# Reshaping a nanobody against a bacterial GIY-YIG domain-containing protein

The target, a bacterial GIY-YIG domain-containing protein: MDIFTFGFQEVGEWSLDGQLKSGVRFHLKHLCDERVIYAYRVNDAVKYIGICDNTETTLKNRMERYQSRTGAGTNARIAGLIKECLEKGQKVKILAWKPETSPNFKGLQIDLVKGLENPLIHKIEPEWNIKK

The starting nanobody: QVQLQESGGGLVQAGGSLRLSCAASGTTSGSYYDGWYRQAPGKQREWVAGISDDGRTSYADFVKGRFTISRDNAKNTVFLQMNSLKPEDTAVYYCNREDRYGYSDDDPWGKGTQVTVSS

Structure prediction before any mutation:
Amino acid sequence: MDIFTFGFQEVGEWSLDGQLKSGVRFHLKHLCDERVIYAYRVNDAVKYIGICDNTETTLKNRMERYQSRTGAGTNARIAGLIKECLEKGQKVKILAWKPETSPNFKGLQIDLVKGLENPLIHKIEPEWNIKK
Amino acid sequence: QVQLQESGGGLVQAGGSLRLSCAASGTTSGSYYDGWYRQAPGKQREWVAGISDDGRTSYADFVKGRFTISRDNAKNTVFLQMNSLKPEDTAVYYCNREDRYGYSDDDPWGKGTQVTVSS
Repeated sequence: MDIFTFGFQEVGEWSLDGQLKSGVRFHLKHLCDERVIYAYRVNDAVKYIGICDNTETTLKNRMERYQSRTGAGTNARIAGLIKECLEKGQKVKILAWKPETSPNFKGLQIDLVKGLENPLIHKIEPEWNIKK
Repeated sequence: QVQLQESGGGLVQAGGSLRLSCAASGTTSGSYYDGWYRQAPGKQREWVAGISDDGRTSYADFVKGRFTISRDNAKNTVFLQMNSLKPEDTAVYYCNREDRYGYSDDDPWGKGTQVTVSS
């Protein structure tokens, strides 16, 4: 599956960093936006789909939580998987997609970031996401 | 809302075994994934092992087959059997459930259960 046809772009990567307690560091090539859908791509495979779904949550903030392994247990699990991939010499890329302005349906504003998460996970079946 | 409570930690000599328990109360809609995590002093929390609601298991590389995660659905309890323990396994161990609501990053960590492995 070529995730780039949806509108994802490579925006950064993870790397090993022995100077950090976590052992990993993210780098983002572009300014991080609120309200994006992001993905982790290991070599040529999409392993994870996540979202920045609430007000004032930026991609940078999300990456910081993975790097520090704070918040929900998901952050520590995914950070551990990223580190294992890097230790095997694999490349871990960060992709992001900001959908166009959310549509209106019968007077209800549709949140595309939240609304596209499940369809993307079901279509791509990324290994690190909880399958529904 | 589900709540998870860890128990079964203690002091054990290197090479020994412990069995940790994680009792769940409350309900979870849809698919979920229970995990064990650990945090040693001065270190970041790290994932150890996980088990899905349909029984698929996964393990961090550093356990190398020494630990086994399992679940008793009748008791709504997740276990971590830890064998061949090493001093490096000394940490507070936590359990956590991932579900649809875990994307909010607001799940608190509980007190955990202390595992201490002496040489």

The site is largely helical and rich in basic residues, including the target's R62, R65 and R77, with its I130–K132 tail alongside. The nanobody meets it with CDR1, CDR3 and a good deal of framework. Every structure and binding verdict here comes from computation, with nothing measured.

Each step modifies the current lead, the best design so far. Substituted residues belong to the nanobody, and the partners they touch belong to the target.

## Step 1: Y103M and D105S

In CDR3, Y103 has no steady partner, while D105 forms salt bridges with R62 and R65. Replacing both is predicted to destabilize the complex, and no reliable pose emerges. Losing those bridges without compensation may contribute, though the two substitutions cannot be separated.

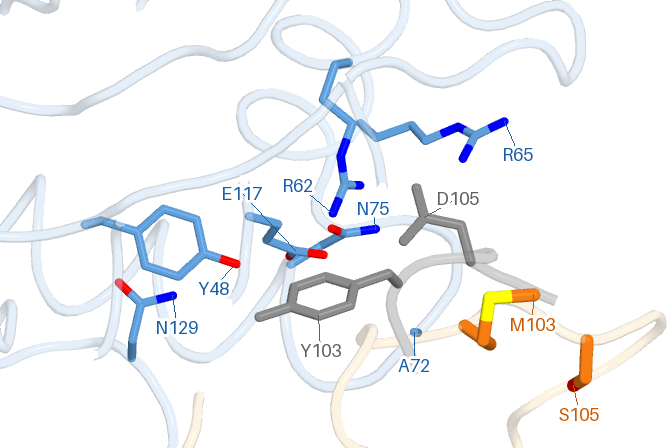
Y103M and D105S near target R62 and R65, with old side chains gray, new ones orange and target residues blue. Each close-up shows one of several predicted models, with close polar atoms joined by dashes; the discussion ignores those that don't recur across predictions.

## Step 2: Y103L and D107H

Y103 now becomes leucine, and D107, which rests against A72, becomes histidine. The pair is predicted to be damaging. The binding geometry is uncertain, so contacts offer no explanation.

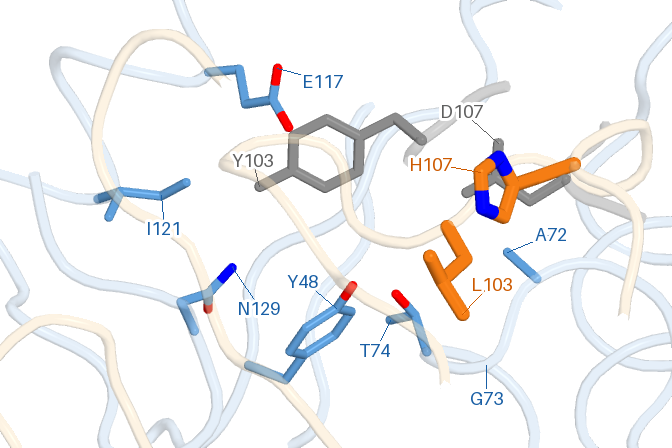
Y103L and D107H overlaid on the earlier pose, near target Y48, A72 and G73.

## Step 3: S31A, Y33E and Y103F

Y103F comes with two CDR1 changes: S31 grazes K131 and K132, and Y33 lies against R77 and I130. The prediction is strong destabilization, with no dependable pose. Glutamate may be a poor replacement for a ring that covers both arginine and isoleucine.

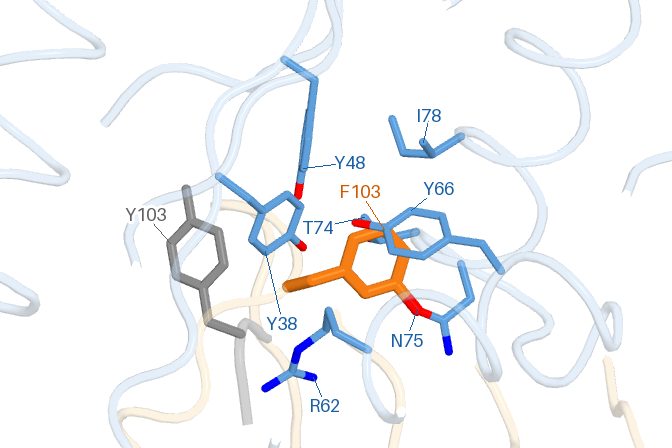
Y103F among target Y38, Y48, Y66 and T74.

## Step 4: D99R

D99 in CDR3 makes no lasting target contact. Reversing its charge is predicted to stabilize the complex greatly, and this becomes the current lead.

R99 only brushes I130. Framework Q44 gains contacts with target S22 and R69, while nanobody R100 loses its salt bridge to E117 and D107 leaves A72. These shifts do not readily explain so large a gain, which may arise indirectly through loop shape.

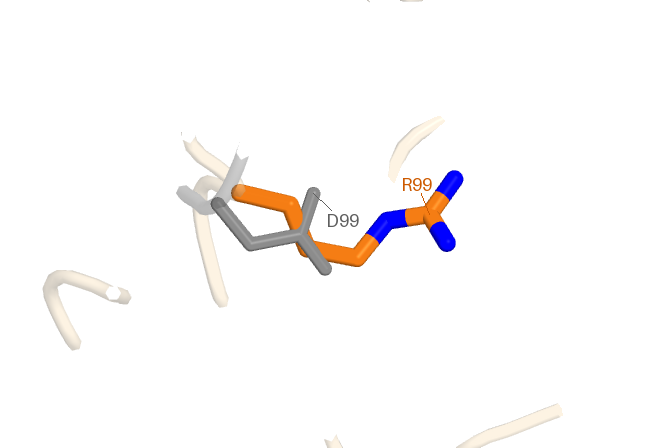
D99R, with no target residue close enough to draw.

## Step 5: S104R

S104 in CDR3 just reaches A72. Arginine is predicted to be tolerated, without clear benefit, and is not kept. It makes the same glancing contact, apparently finding no partner for its charge.

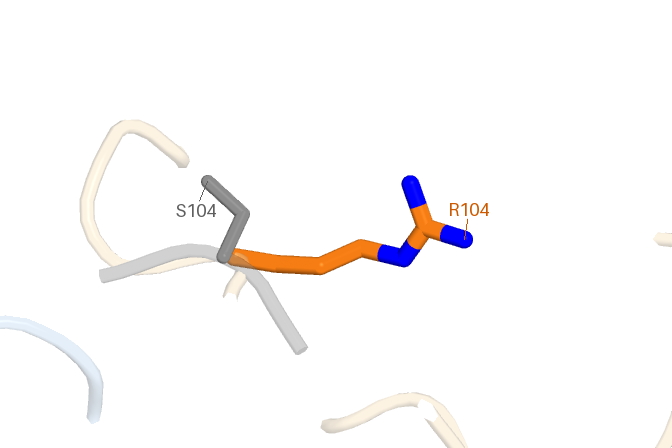
S104R, with no target residue within drawing range.

## Step 6: Y32W and E98L

Y32 in CDR1 skims I130. E98 in CDR3 sits against G73 and T74, hydrogen-bonds to T74 and forms a salt bridge with R77. These substitutions are predicted to be severely damaging and leave the pose unresolved. Leucine can make neither polar interaction, a plausible cause, although the bulkier tryptophan may also matter.

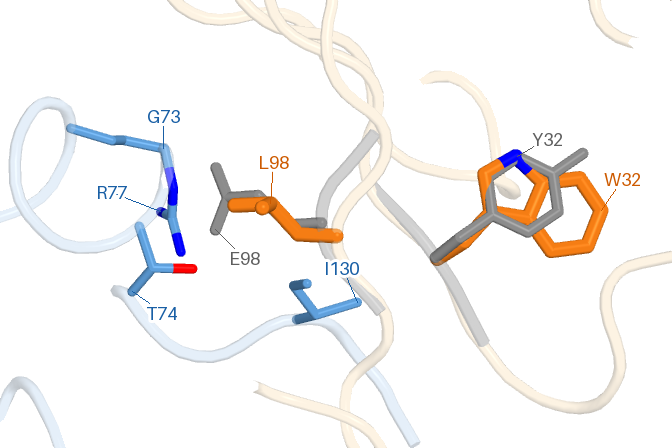
E98L and Y32W beside target G73, T74, R77 and I130.

## Step 7: E98Q and D105Y

This step neutralizes two acids: E98, paired with R77, and D105, paired with R62 and R65. The complex is predicted to be much less stable, with no trustworthy pose. Glutamine can still hydrogen-bond, so lost charge is a suspect, as is tyrosine's size.

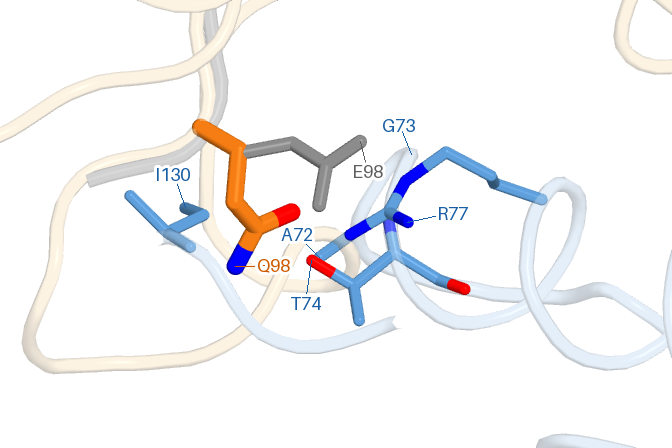
E98Q overlaid on the earlier pose, near target T74 and R77.

## Step 8: S31A and D105E

S31 lightly touches the target's tail, and D105 supplements its salt bridges with a backbone hydrogen bond to A72. The changes are predicted to be neutral, so the current lead stays. A31 rests on K132, and E105 preserves the bridges and backbone bond, suggesting room for a longer acid.

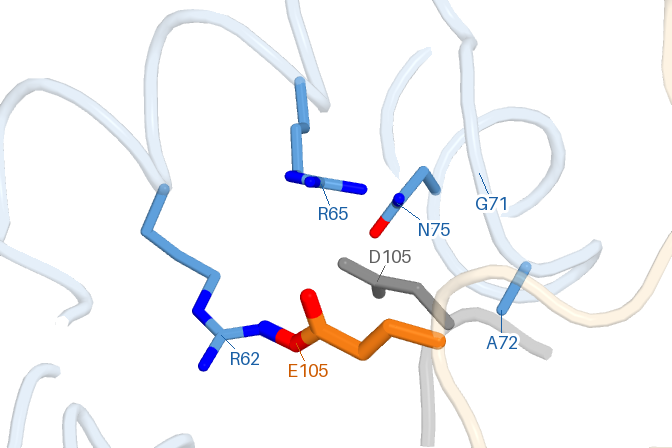
D105E with target R62, R65 and A72.

## Step 9: T57I, S104R and D105N

T57 in CDR2 has no regular partner, S104 grazes A72, and D105 engages R62, R65 and A72. Together the substitutions are predicted to be advantageous, and all three carry forward.

Neither I57 nor R104 holds a steady contact, and N105 only skims R65, G71 and A72. However, the nanobody's D106 now forms a salt bridge with R65. A neighboring acid may thus cover for the lost one, though no single substitution can take the credit.

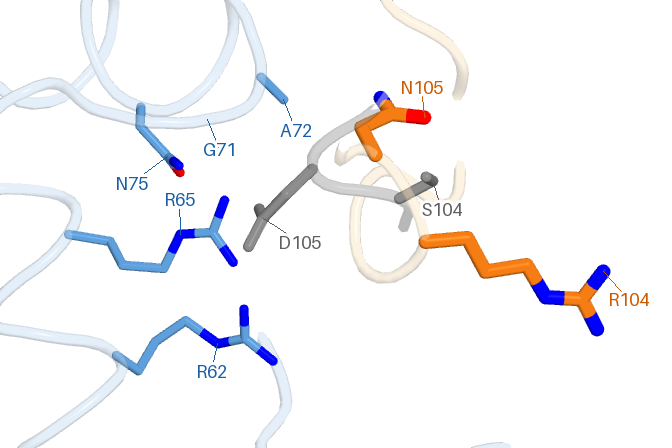
D105N and S104R near target R62, R65, G71 and A72.

## Step 10: S31T and D54G

S31 now hydrogen-bonds to the backbone of K131 and K132, while D54 in CDR2 has no stable contact. Predicted stability hardly moves, and neither change is retained.

T31 and G54 merely brush the tail. Nanobody S52 and D53 gain bonds to it, but D106 loses its bridge to R65, so gains and losses may cancel.

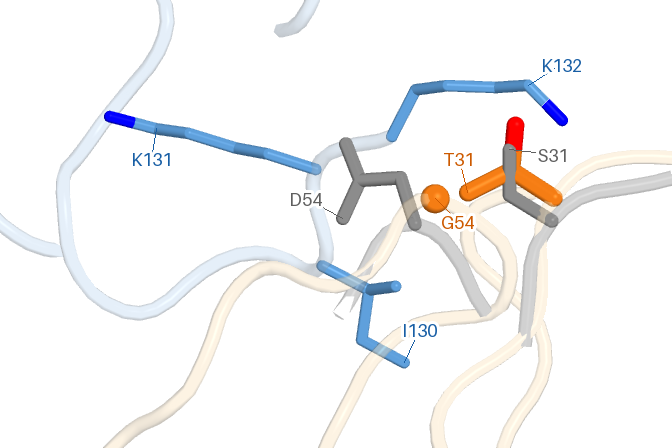
S31T and D54G beside target I130, K131 and K132.

## Step 11: Y32M and E98T

Y32 still grazes I130, and E98 still bonds to T74 and R77. Heavy damage is predicted, and the nanobody cannot be placed reliably. Threonine is short and uncharged, so this again points to a need for glutamate, although E98 has not been changed alone.

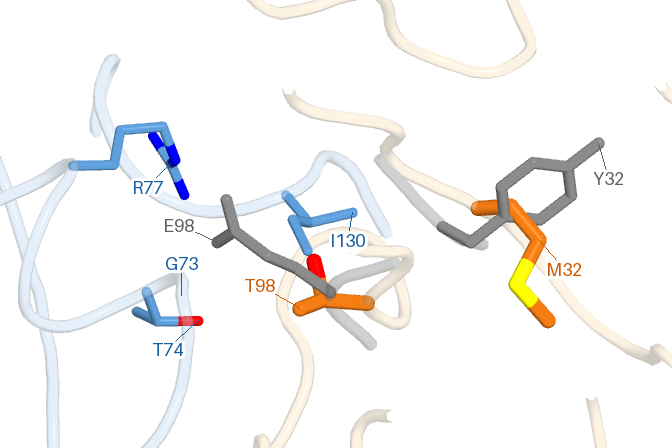
E98T and Y32M overlaid on the earlier pose, near target T74, R77 and I130.

## Step 12: R100D, Y101D and N105D

In CDR3, R100 leans on K132 and bonds to its backbone, Y101 lies against E117 and N118, and N105 skims R65. Making all three aspartate is predicted to destabilize the complex sharply.

The pose shifts. D105 bonds to R65 and N75, but D100 only grazes E117 and I130, and D101 has no steady partner. Added negative charge near target E117 may outweigh the restored salt bridge.

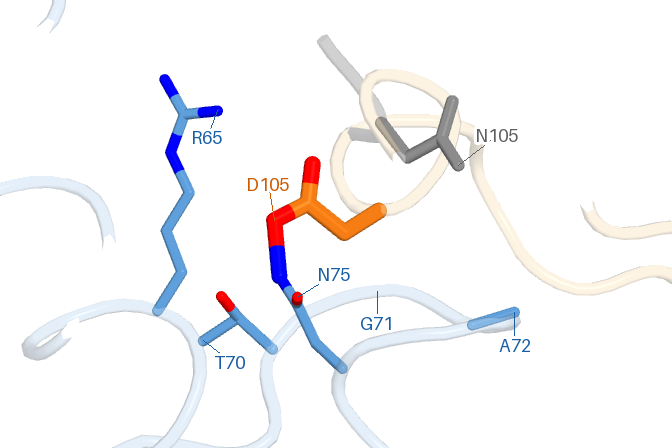
N105D near target R65 and N75, with the old binder overlaid on the new pose.

## Step 13: R100W, Y101I and N105D

N105D returns, this time with hydrophobic replacements for R100, at the tail, and Y101, against E117 and N118. This too is predicted to be very damaging, and no credible pose results. Tryptophan may be unable to reproduce arginine's flexible hydrogen bonding.

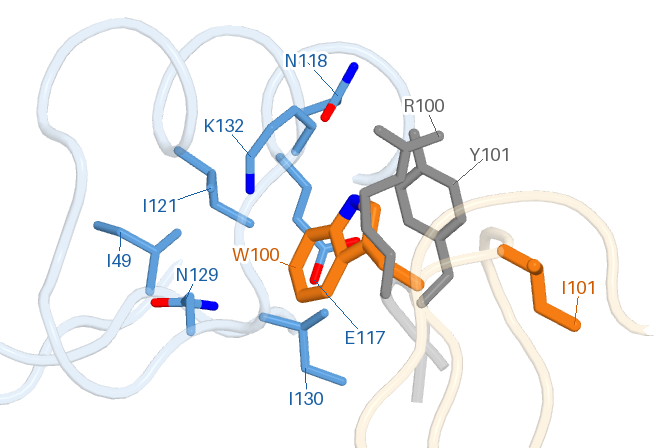
R100W and Y101I overlaid on the earlier pose, near target E117, N118 and K132.

## Step 14: S31Y and Y32R

S31 bonds to the tail's backbone, and Y32 lightly contacts I130. A large loss of stability is predicted, with the pose uncertain. Tyrosine may crowd a spot where alanine and threonine fit, and arginine may be repelled by the tail's lysines.

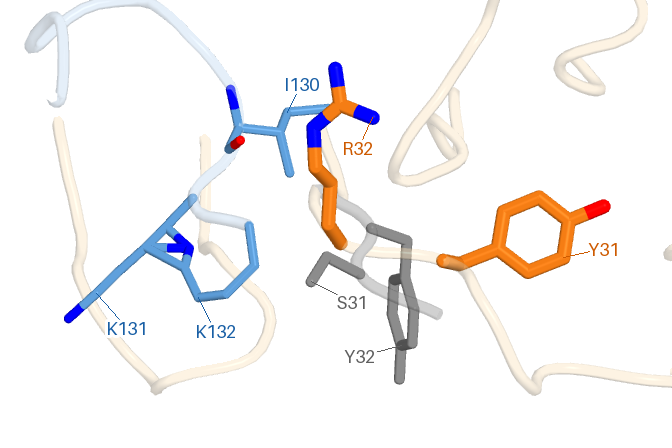
S31Y and Y32R overlaid on the earlier pose, beside target I130, K131 and K132.

## Step 15: R56D and R100S

R56 in CDR2 just reaches K131, while R100 holds K132. Removing both arginines is predicted to be highly damaging and yields no convincing pose. Serine probably cannot reach the tail, though the charge reversal at position 56 could contribute.

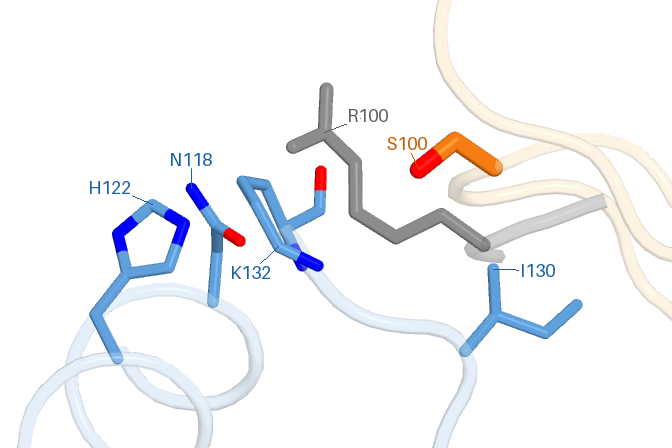
R100S overlaid on the earlier pose, near target N118, I130 and K132.

## Step 16: Y101D, R104S and N105D

Y101, against E117 and N118, becomes aspartate, while the largely unengaged R104 and N105 revert to their starting identities. The combination is predicted to destabilize the complex substantially.

D101 hydrogen-bonds to N129 and the I130 backbone, and D105 takes R65 back from D106. Nanobody S31 loses its bond to K131. The contacts do not clearly explain the size of the loss, but undoing much of step 9 while adding an acid near target E117 may be costly.

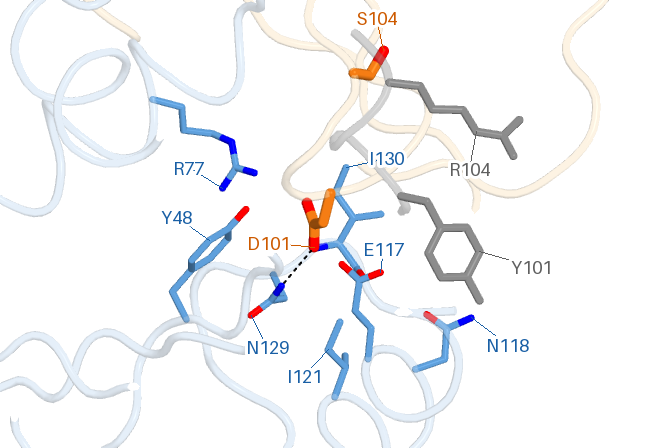
Y101D and R104S with target E117, N118, N129 and I130.

## Step 17: Y101G and Y103E

Two CDR3 rings are replaced: Y101, against E117 and N118, and Y103, which now skims I51, R62 and E117. The pair is predicted to stabilize the complex and joins the current lead.

G101 has no steady contact, but E103 hydrogen-bonds to Y48 and nestles against Y66 and T74. Framework W109 also gains contact with A72. Glycine's flexibility may help the loop settle, enough to offset like charges meeting: E103 near target E117, and R104 near target R62.

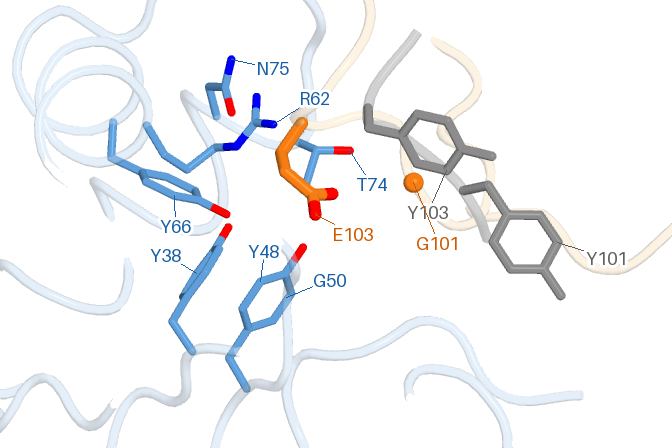
Y103E and Y101G near target Y48, Y66 and T74, with the old binder overlaid on the new pose.

## Step 18: Y32M, Y33E and E103R

Y32 brushes I130, Y33 covers R77 and I130, and E103 bonds to Y48. The trio is predicted to be severely damaging, leaving no reliable pose. Losing the Y33 ring is again a suspect, and arginine may fit poorly near target R62.

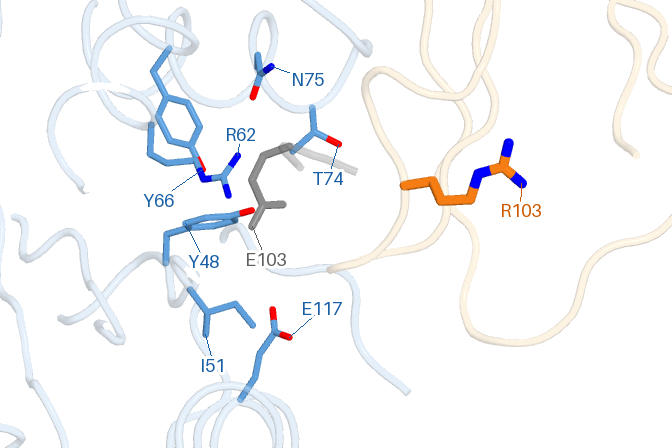
E103R overlaid on the earlier pose, among target Y48, R62, Y66 and T74.

## The resulting design: T57I, D99R, Y101G, Y103E, S104R and D105N

The best design comes from step 17 and is predicted to form a far more stable complex than the starting nanobody, with a confidently modelled interface.

Its sequence: QVQLQESGGGLVQAGGSLRLSCAASGTTSGSYYDGWYRQAPGKQREWVAGISDDGRISYADFVKGRFTISRDNAKNTVFLQMNSLKPEDTAVYYCNRERRGGERNDDPWGKGTQVTVSS

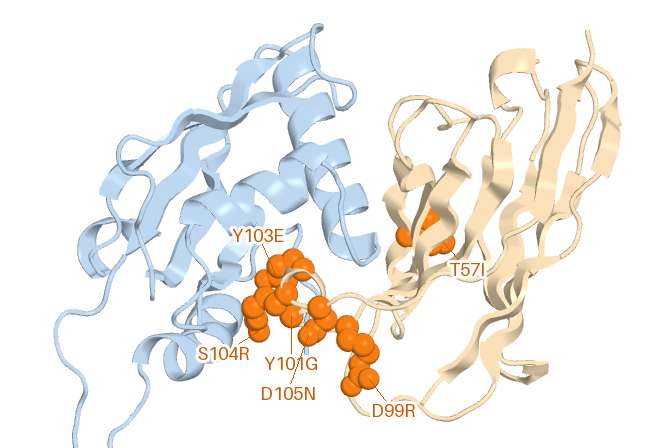
The whole final complex, with the target pale blue, the binder pale orange and side chains that differ from the start as orange spheres.

## What this target wants

The predictions favor glutamate at nanobody position 98, bonded to target T74 and R77, and tyrosine at 33, covering R77 and I130. They also favor arginine at 100, reaching N118 and the tail, and a small residue at 31. The framework, never varied, supplies a broad footing: Y37 and W109 around target G73, W47 on R77 and L81, and Q44 and R45 near R69.

Further along CDR3, the preferred arrangement pairs glycine at 101 with glutamate at 103, facing target Y48. An acid at 105 or 106 meets target R65. R104, neutral when introduced alone, ends up forming salt bridges with target D53 and E117. Arginine at 99 is the only substitution with an isolated predicted benefit, despite scarcely touching the target.

The predictions argue against replacing Y33, E98 or R100, adding bulk at 31, or placing aspartate at 101, though each warning rests on combined substitutions. Even on this basic surface, acids appear to help only where they meet a suitable partner.